# Replacements in a nanobody against ribosomal protein uL23

The target was large ribosomal subunit protein uL23 from Rhodopirellula baltica.

Target sequence: MSAIQPPKPVERKIELEPHQILLKPLVTEKGVHRATRNNQYAFQIHRDATKLDVKKAVEHLFDVKVLKVRTQTRKGKARRFKYKIGRTSDWKKAIVSLHEDHRIDFF

Starting nanobody, numbered sequentially along the chain: QVQLQESGGGLVQPGGSLRLSCAASGFTFSDNDMYWVRQAPEKGLEWVSTIEEDGSDIYYKDSVKGRFTVSRDNAKNTLYLQMNSLKPEDAAQYYCATMLRLHYKIRTYRGQGTQVTVSS

Computed backbone of the complex, before any changes:
Amino acid sequence: MSAIQPPKPVERKIELEPHQILLKPLVTEKGVHRATRNNQYAFQIHRDATKLDVKKAVEHLFDVKVLKVRTQTRKGKARRFKYKIGRTSDWKKAIVSLHEDHRIDFF
Amino acid sequence: QVQLQESGGGLVQPGGSLRLSCAASGFTFSDNDMYWVRQAPEKGLEWVSTIEEDGSDIYYKDSVKGRFTVSRDNAKNTLYLQMNSLKPEDAAQYYCATMLRLHYKIRTYRGQGTQVTVSS
């Protein structure tokens, strides 16, 4: 049996600025509905961003109190590129829940 | 300077059609998602549609699906909204909008708007 290699040390993360962490809000019907009903906001985020990075970025950029951040990696979309089918890059999404007294107004 | 200028609004009867345009300048139009939002008198802004930077993904508010078509021409830096089967509840000031990263912040820009009135 091969030896179990130890996990690689986590490299020191380059500090990301808030604008590098939050790439864009996801303004779709689901996103607008989620914001209106549940005070939850969806963003595309930097692939290396942590939940804490996102919390700090949202609180800084919008001056709000964040209660919870959930993240997920989403598969890229199938696209036709010339004579072949390809896939766009995978991307990272965050769902951010705000304190009931706080709102984000994108428009 | 970022500029967004809407046009094409007017008065139309229920069931009628209008095509709105939004001329954009002062930023890289083809790198940015664009939005249509609207505001009826004494109401808040309401999201209508989103189109991604290359036109690959388009989203509509449910109440306008099948009636409105958003499109963009990145060569002309112009956003369009084709509105068919217009209803009285569609009457509003329509704005195009974008979100840009400027000076370490994400900032929303929208134009002056164009008025759509639906009445007999």
């Amino acid at each position: 049996m091969s030896a179990i290699q130890p996990p690689k040390p986590v490299e020191r993360k380059i500090e990301l600025e808030p604008h590098q962490i939050l790439l864009k809000p996801l303004v779709t019907e689901k996103g607008v509905h989620r914001a209106t009903r549940n005070n939850q906001y969806a963003f595309q985020i930097h692939r290396d961003a942590t939940k804490l990075d996102v919390k700090k970025a949202v609180e800084h950029l919008f001056d709000v109190k964040v209660l919870k951040v959930r993240t997920q990696t989403r598969k890229g979309k199938a696209r036709r590129f010339k004579y072949k089918i390809g896939r766009t890059s995978d991307w990272k999404k965050a769902i951010v829940s705000l304190h009931e007294d706080h709102r984000i107004d994108f428009f | 300077q970022v500029q967004l200028q809407e046009s094409g609004g007017g008065l139309v009867q229920p069931g009628g059609s209008l095509r709105l345009s939004c001329a954009a300048s002062g930023f890289t139009f083809s790198d940015n998602d664009m939005y249509w939002v609207r505001q009826a008198p004494e109401k808040g802004l309401e999201w209508v549609s989103t189109i991604e930077e290359d036109g690959s993904d388009i989203y509509y508010k449910d109440s306008v699906k099948g009636r409105f078509t958003v499109s963009r021409d990145n060569a002309k830096n112009t956003l369009y909204l084709q509105m068919n089967s217009l209803k009285p509840e569609d009457a509003a000031q329509y704005y195009c909008a974008t979100m840009l990263r400027l000076h370490y912040k994400i900032r929303t820009y929208r134009g002056q708007g164009t008025q759509v009135t639906v009445s007999s």

Every structure and binding outcome described here was computed, and none came from an experiment.

## Step 1: S56A/R101H

In the starting binder, S56 in CDR2 hydrogen-bonded to target R79, while R101 in CDR3 lay against target H19 and bonded to the backbone of H19 and L22. The double replacement was superior by the score and became the incumbent.

A56 rested against R79. H101 stayed beside H19, with its backbone partners now target L22 and L23. The compact ring may have suited this site, but the gain could not be assigned to either replacement alone.

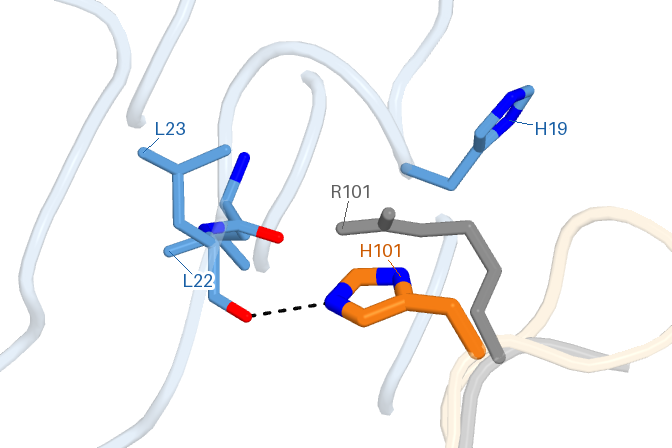
R101H near target H19, L22 and L23, with the old side chain in gray, the new one in orange and target residues in blue. Only one of the repeated predictions is pictured each time, with dashes for its possible hydrogen bonds; the text follows the consensus of the predictions, so the two can differ.

## Step 2: E52D/D57Q

Both CDR2 acids formed salt bridges, E52 with target K24 and K77, and D57 with target K77 and R79. Predicted affinity hardly moved, and the incumbent stayed.

D52 paired only with K77, Q57 touched K77 without a charge, and binder A56 lost contact with R79. The missing bridges were perhaps worth little, as is common for ion pairs that compete with water.

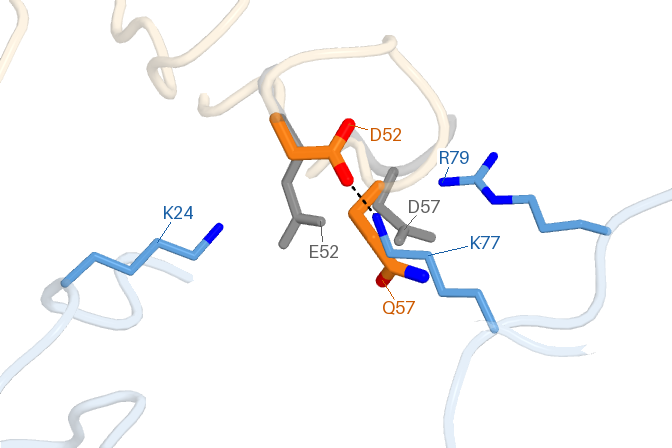
E52D and D57Q with target K24, K77 and R79.

## Step 3: Y59V

The CDR2 tyrosine at position 59 leaned on target T28. Valine in its place was predicted to destabilize the complex and was dropped.

V59 still touched T28, so the contacts did not explain the loss. A short, branched side chain may simply have covered less of this target loop than an aromatic ring.

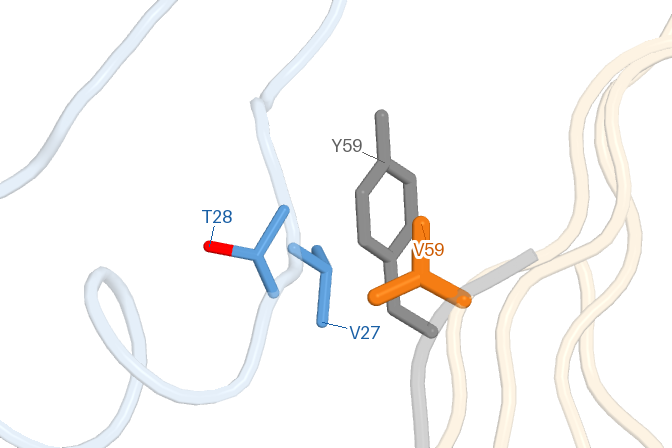
Y59V beside target V27 and T28.

## Step 4: T50G

Binder T50, in CDR2, made a hydrogen bond to the backbone of target V27. With glycine there, predicted affinity fell, so threonine was retained.

G50 had no lasting contact with the target. Elsewhere, binder K105 gained a salt bridge to target D63, and binder A56 parted from target R79. The lost hydrogen bond was the likeliest cause, though glycine may also have loosened the binder's backbone.

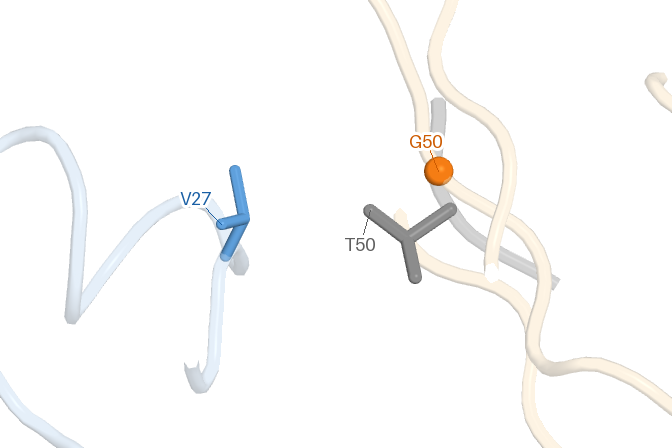
T50G next to target V27.

## Step 5: A56Y

The alanine introduced in CDR2 offered only a methyl group to R79, on a target strand. Replacing it with tyrosine was predicted to stabilize the complex, and A56Y was carried forward.

Y56 had the same partner. An aromatic ring can lie along an arginine's carbon chain or flat, charged tip, so a broader contact probably accounted for the gain.

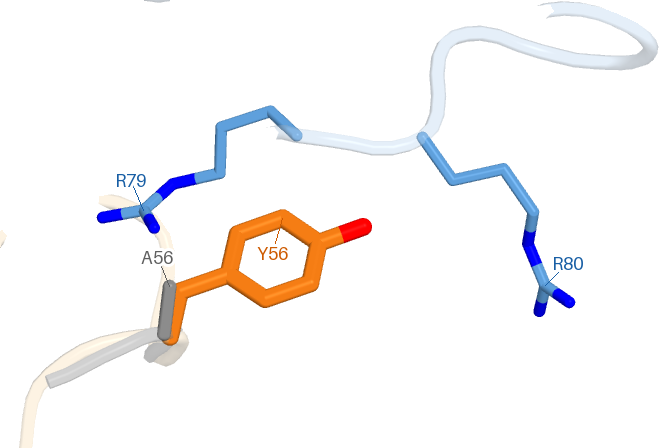
A56Y with target R79 and R80.

## Step 6: E52L

In the new incumbent, E52 of CDR2 formed a salt bridge with target K24. The leucine variant was comparable by the score and was not adopted.

L52 only grazed K24, but neighboring binder E53 took up a bridge to that lysine. One acid apparently covered for the other, which shows how a nearby residue can mask the loss of a contact.

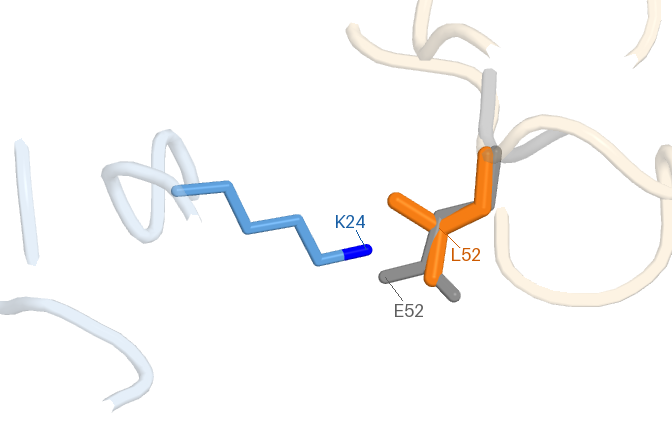
E52L near target K24.

## Step 7: I106M

Binder I106, in CDR3, made only glancing contact with target L22 and L61. Predicted affinity rose with methionine, and this variant took over as the incumbent.

M106 settled against target L22, L61 and F62, and its backbone hydrogen-bonded to that of L61. The longer, unbranched chain probably reached this hydrophobic patch more easily. Other shifts may have mattered too: binder E53, Y59 and D62 gained polar contacts with target K24, K77 and E29, respectively, while binder Y35, A97 and M99 came away from target F107.

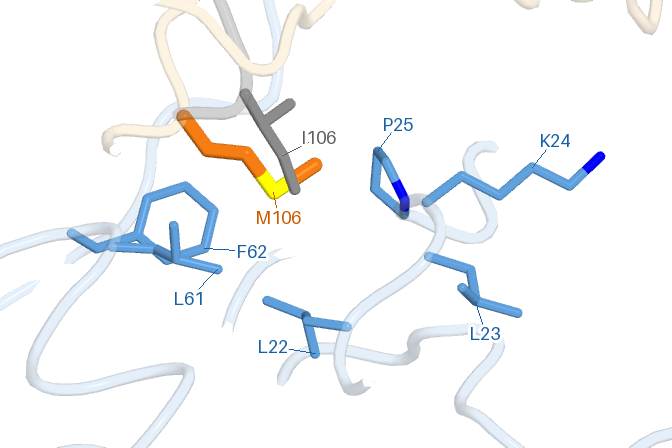
I106M among target L22, P25, L61 and F62.

## Step 8: Y35D

In CDR1, Y35 lay against target V27. Aspartate proved inferior by the score, leaving the incumbent in place.

D35 merely brushed target V27 and F106. Binder T108 lost its bond to the F106 backbone, although binder D54 gained a salt bridge with target R79. A small, charged group was probably a poor substitute for a ring beside these nonpolar residues.

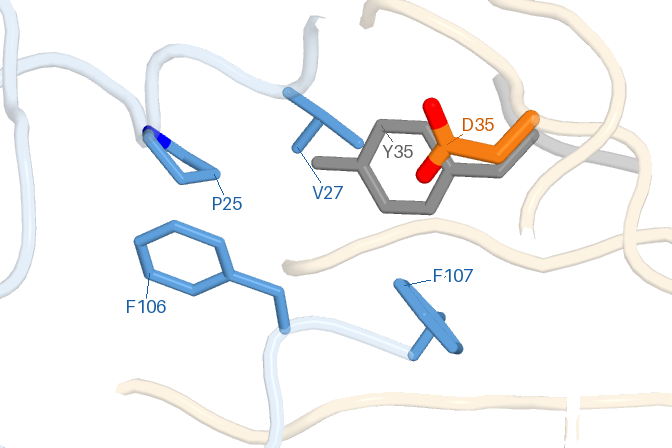
Y35D with target P25, V27, F106 and F107.

## Step 9: H101F/K105L

Within CDR3, H101 touched target H19 and L61 and bonded to the L22 backbone. Binder K105 touched L61 too, bonded to the backbone of target H60 and paired with target D63. Predicted affinity fell sharply, and both replacements were discarded.

F101 contacted H19, L22 and L61 without the hydrogen bond, and L105 found no steady partner. Binder M106 also lost its L22 contact and its backbone bond to L61. The polar groups may have held CDR3 in position, though their separate shares remained unknown.

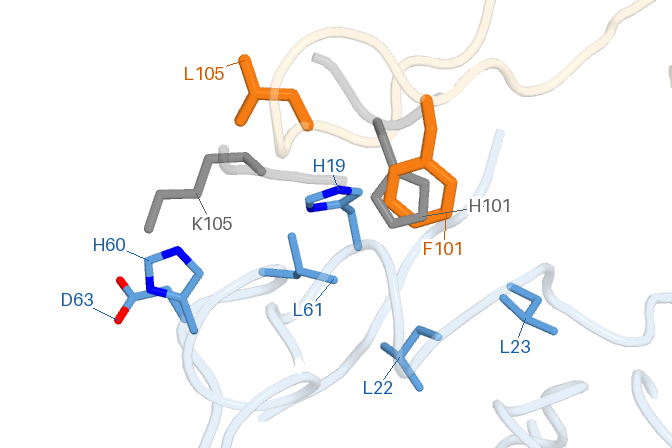
H101F and K105L with target H19, L22, H60, L61 and D63.

## Step 10: M106L

The incumbent's CDR3 methionine spanned target L22, L61 and F62 and shared a backbone hydrogen bond with L61. Leucine was predicted to destabilize the complex, so methionine stayed.

L106 kept only the F62 contact. Binder Y35, A97 and M99 returned to target F107, evidently without making up the loss. Since both leucine and isoleucine trailed methionine, reach and flexibility seemed to matter here beyond hydrophobicity alone.

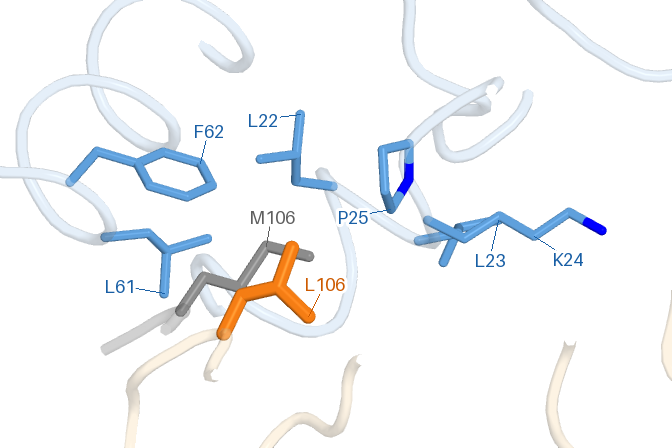
M106L among target L22, P25, L61 and F62.

## Step 11: D57W

Binder D57, in CDR2, rested on target K77 and formed salt bridges with K77 and R79. Tryptophan left predicted affinity about level and was not kept.

W57 lay across target K77, A78 and R79 and bonded to the A78 backbone. Meanwhile, binder E52 paired with both basic residues and binder D54 with R79. These gains may only have offset the lost bridges, so a longer set of contacts need not mean a better design.

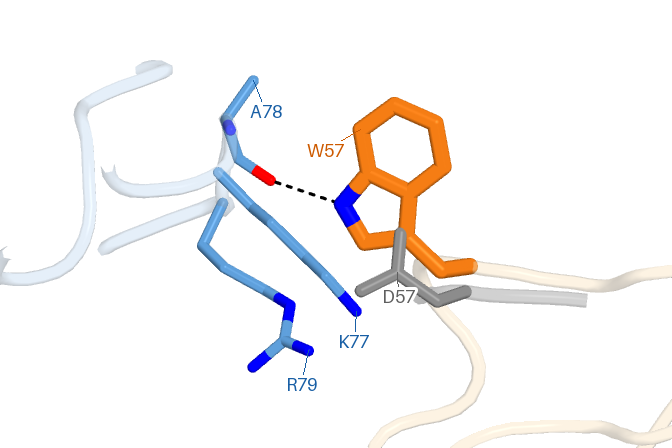
D57W alongside target K77, A78 and R79.

## Step 12: Y35F/E53A

Y35 in CDR1 contacted target V27, and E53 in CDR2 paired with target K24. By the score, the double replacement was roughly tied with the incumbent, which remained.

F35 preserved the V27 contact, whereas A53 had no persistent partner. Unless opposing effects cancelled, both the tyrosine hydroxyl and the E53 bridge were dispensable. Taken with Y35D, this pointed to the ring as the useful part of residue 35.

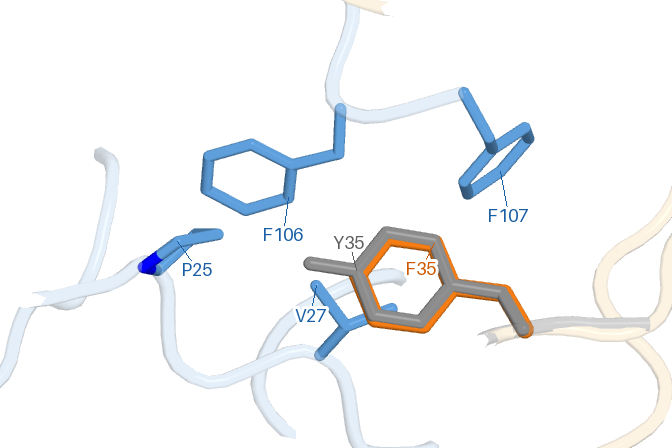
Y35F with target P25, V27, F106 and F107.

## Step 13: T50Y

Tyrosine replaced the CDR2 threonine that bonded to the backbone of target V27. The variant was far inferior by the score and was set aside.

Y50 hydrogen-bonded to target K24 instead. Among several rearrangements, binder D33 stopped packing against that lysine and binder E53 lost its bridge to it. With glycine also unfavorable, position 50 appeared to need a small side chain able to bond to V27 without crowding its neighbors.

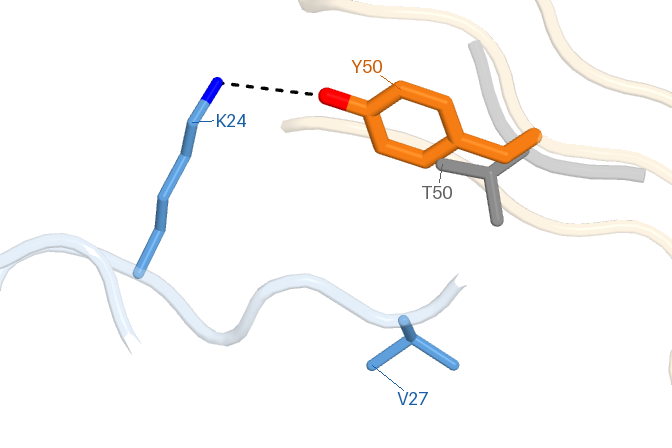
T50Y near target K24 and V27.

## Step 14: D33I

In CDR1, D33 both pressed against target K24 and formed a salt bridge with it. Predicted affinity fell with isoleucine, and the aspartate was kept.

I33 still touched K24 but could not complement its charge. Binder D57, M99 and H101 also lost interactions with target K77, P25 and L22, respectively. Of the acids around K24, D33 therefore seemed the hardest to spare.

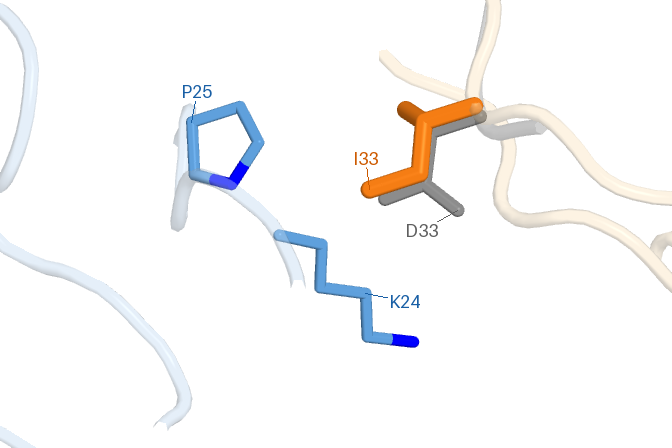
D33I beside target K24 and P25.

## Step 15: E53D

This replacement shortened a CDR2 acid that paired with target K24. It was predicted neither to stabilize nor to destabilize the complex appreciably, and the incumbent stood.

D53 made no regular target contact, probably for lack of reach. The result agreed with the E53A variant in suggesting that this bridge added little.

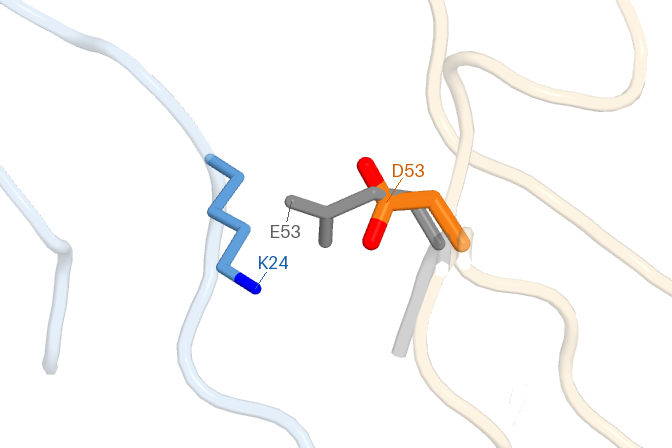
E53D with target K24.

## Step 16: M99W/H101R

In CDR3, M99 nestled against target P25, F62 and F106, while H101 touched target H19 and L61 and bonded to the L22 backbone. Together the replacements were predicted to destabilize the complex greatly, and neither was retained.

W99 kept the methionine's partners and added target I104, D105 and a bond to the F106 backbone. R101 touched H19 and bonded to the backbone of target L22 and L23, but lost L61. Binder M106 left L22, and binder D57 and Y59 lost contacts with target K77. Tryptophan's bulk may have shifted the fit, although the arginine could also have contributed.

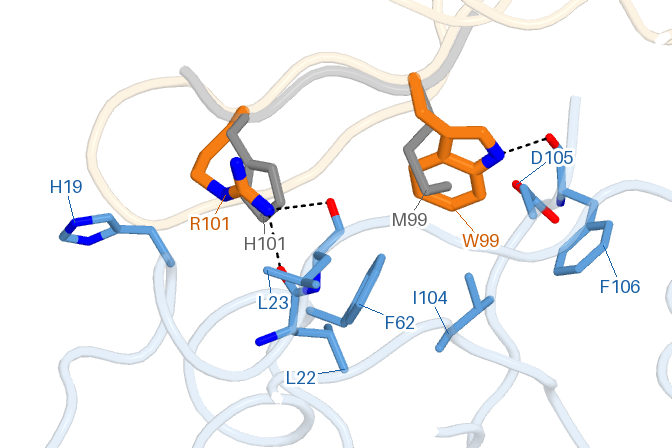
M99W and H101R with target H19, L22, L23, F62, I104, D105 and F106.

## Step 17: E52W/M99Y

E52 in CDR2 paired with target K24, and M99 in CDR3 sat among target P25, F62 and F106. With two aromatic replacements, predicted affinity fell steeply, and the incumbent was unchanged.

W52 lay against K24 without a salt bridge. Y99 bonded to the backbone of target D105 and F106 but lost F62, and binder M106 again left target L22. Both variants with a large ring at 99 fared badly, hinting at limited room, but neither isolated that replacement.

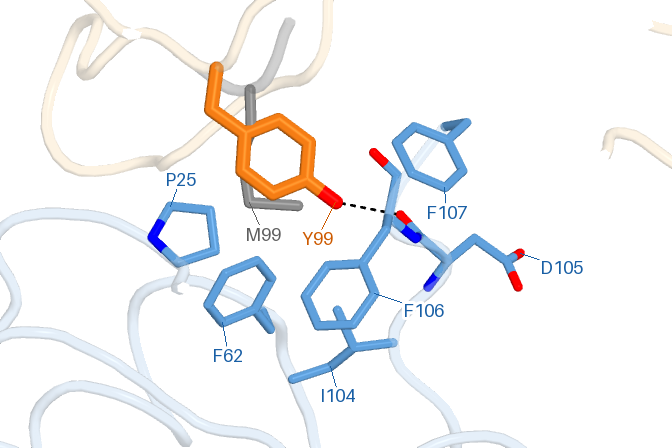
M99Y among target P25, F62, D105, F106 and F107.

## The final design: S56Y/R101H/I106M

The best design overall came from step 7. It was far superior to the start by the score, and its interface was predicted with confidence.

Final sequence: QVQLQESGGGLVQPGGSLRLSCAASGFTFSDNDMYWVRQAPEKGLEWVSTIEEDGYDIYYKDSVKGRFTVSRDNAKNTLYLQMNSLKPEDAAQYYCATMLHLHYKMRTYRGQGTQVTVSS

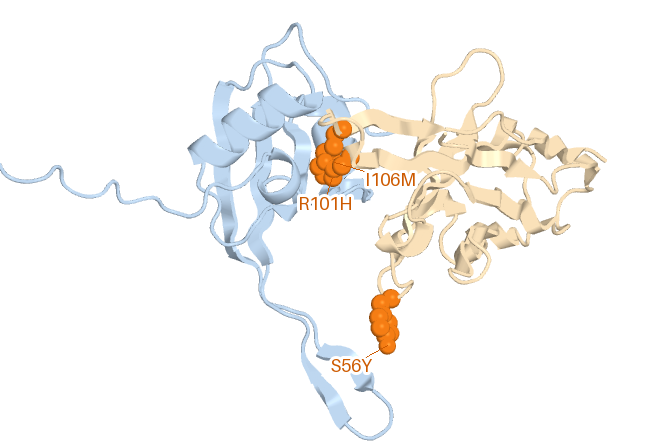
The whole final complex, with the target in pale blue, the binder in pale orange and side chains that differ from the start as orange spheres.

## What this target wants from a binder

In CDR3, the predictions favored flexible hydrophobic side chains supported by polar contacts. Binder M106 covered target L22, L61 and F62 better than either branched alternative, and binder M99 met target P25, F62 and F106. Binder H101 and K105 supplied hydrogen bonds to the target backbone. Framework residues V37, L45 and W47 gathered around target F107, but their importance was not tested.

In the other binder loops, the predictions favored an acid at 33 for target K24, threonine at 50 for the target V27 backbone, and aromatic rings at 35, 56 and 59 against target V27, R79 and T28, respectively. The binder's acids at 52, 53 and 57 were more forgiving, perhaps because neighbors could stand in for them.

The predictions argued against shrinking those rings, removing the charge at 33, or making residue 50 much smaller or larger. On the less direct evidence of paired replacements, they also disfavored bulky aromatics at 99 and making both 101 and 105 nonpolar.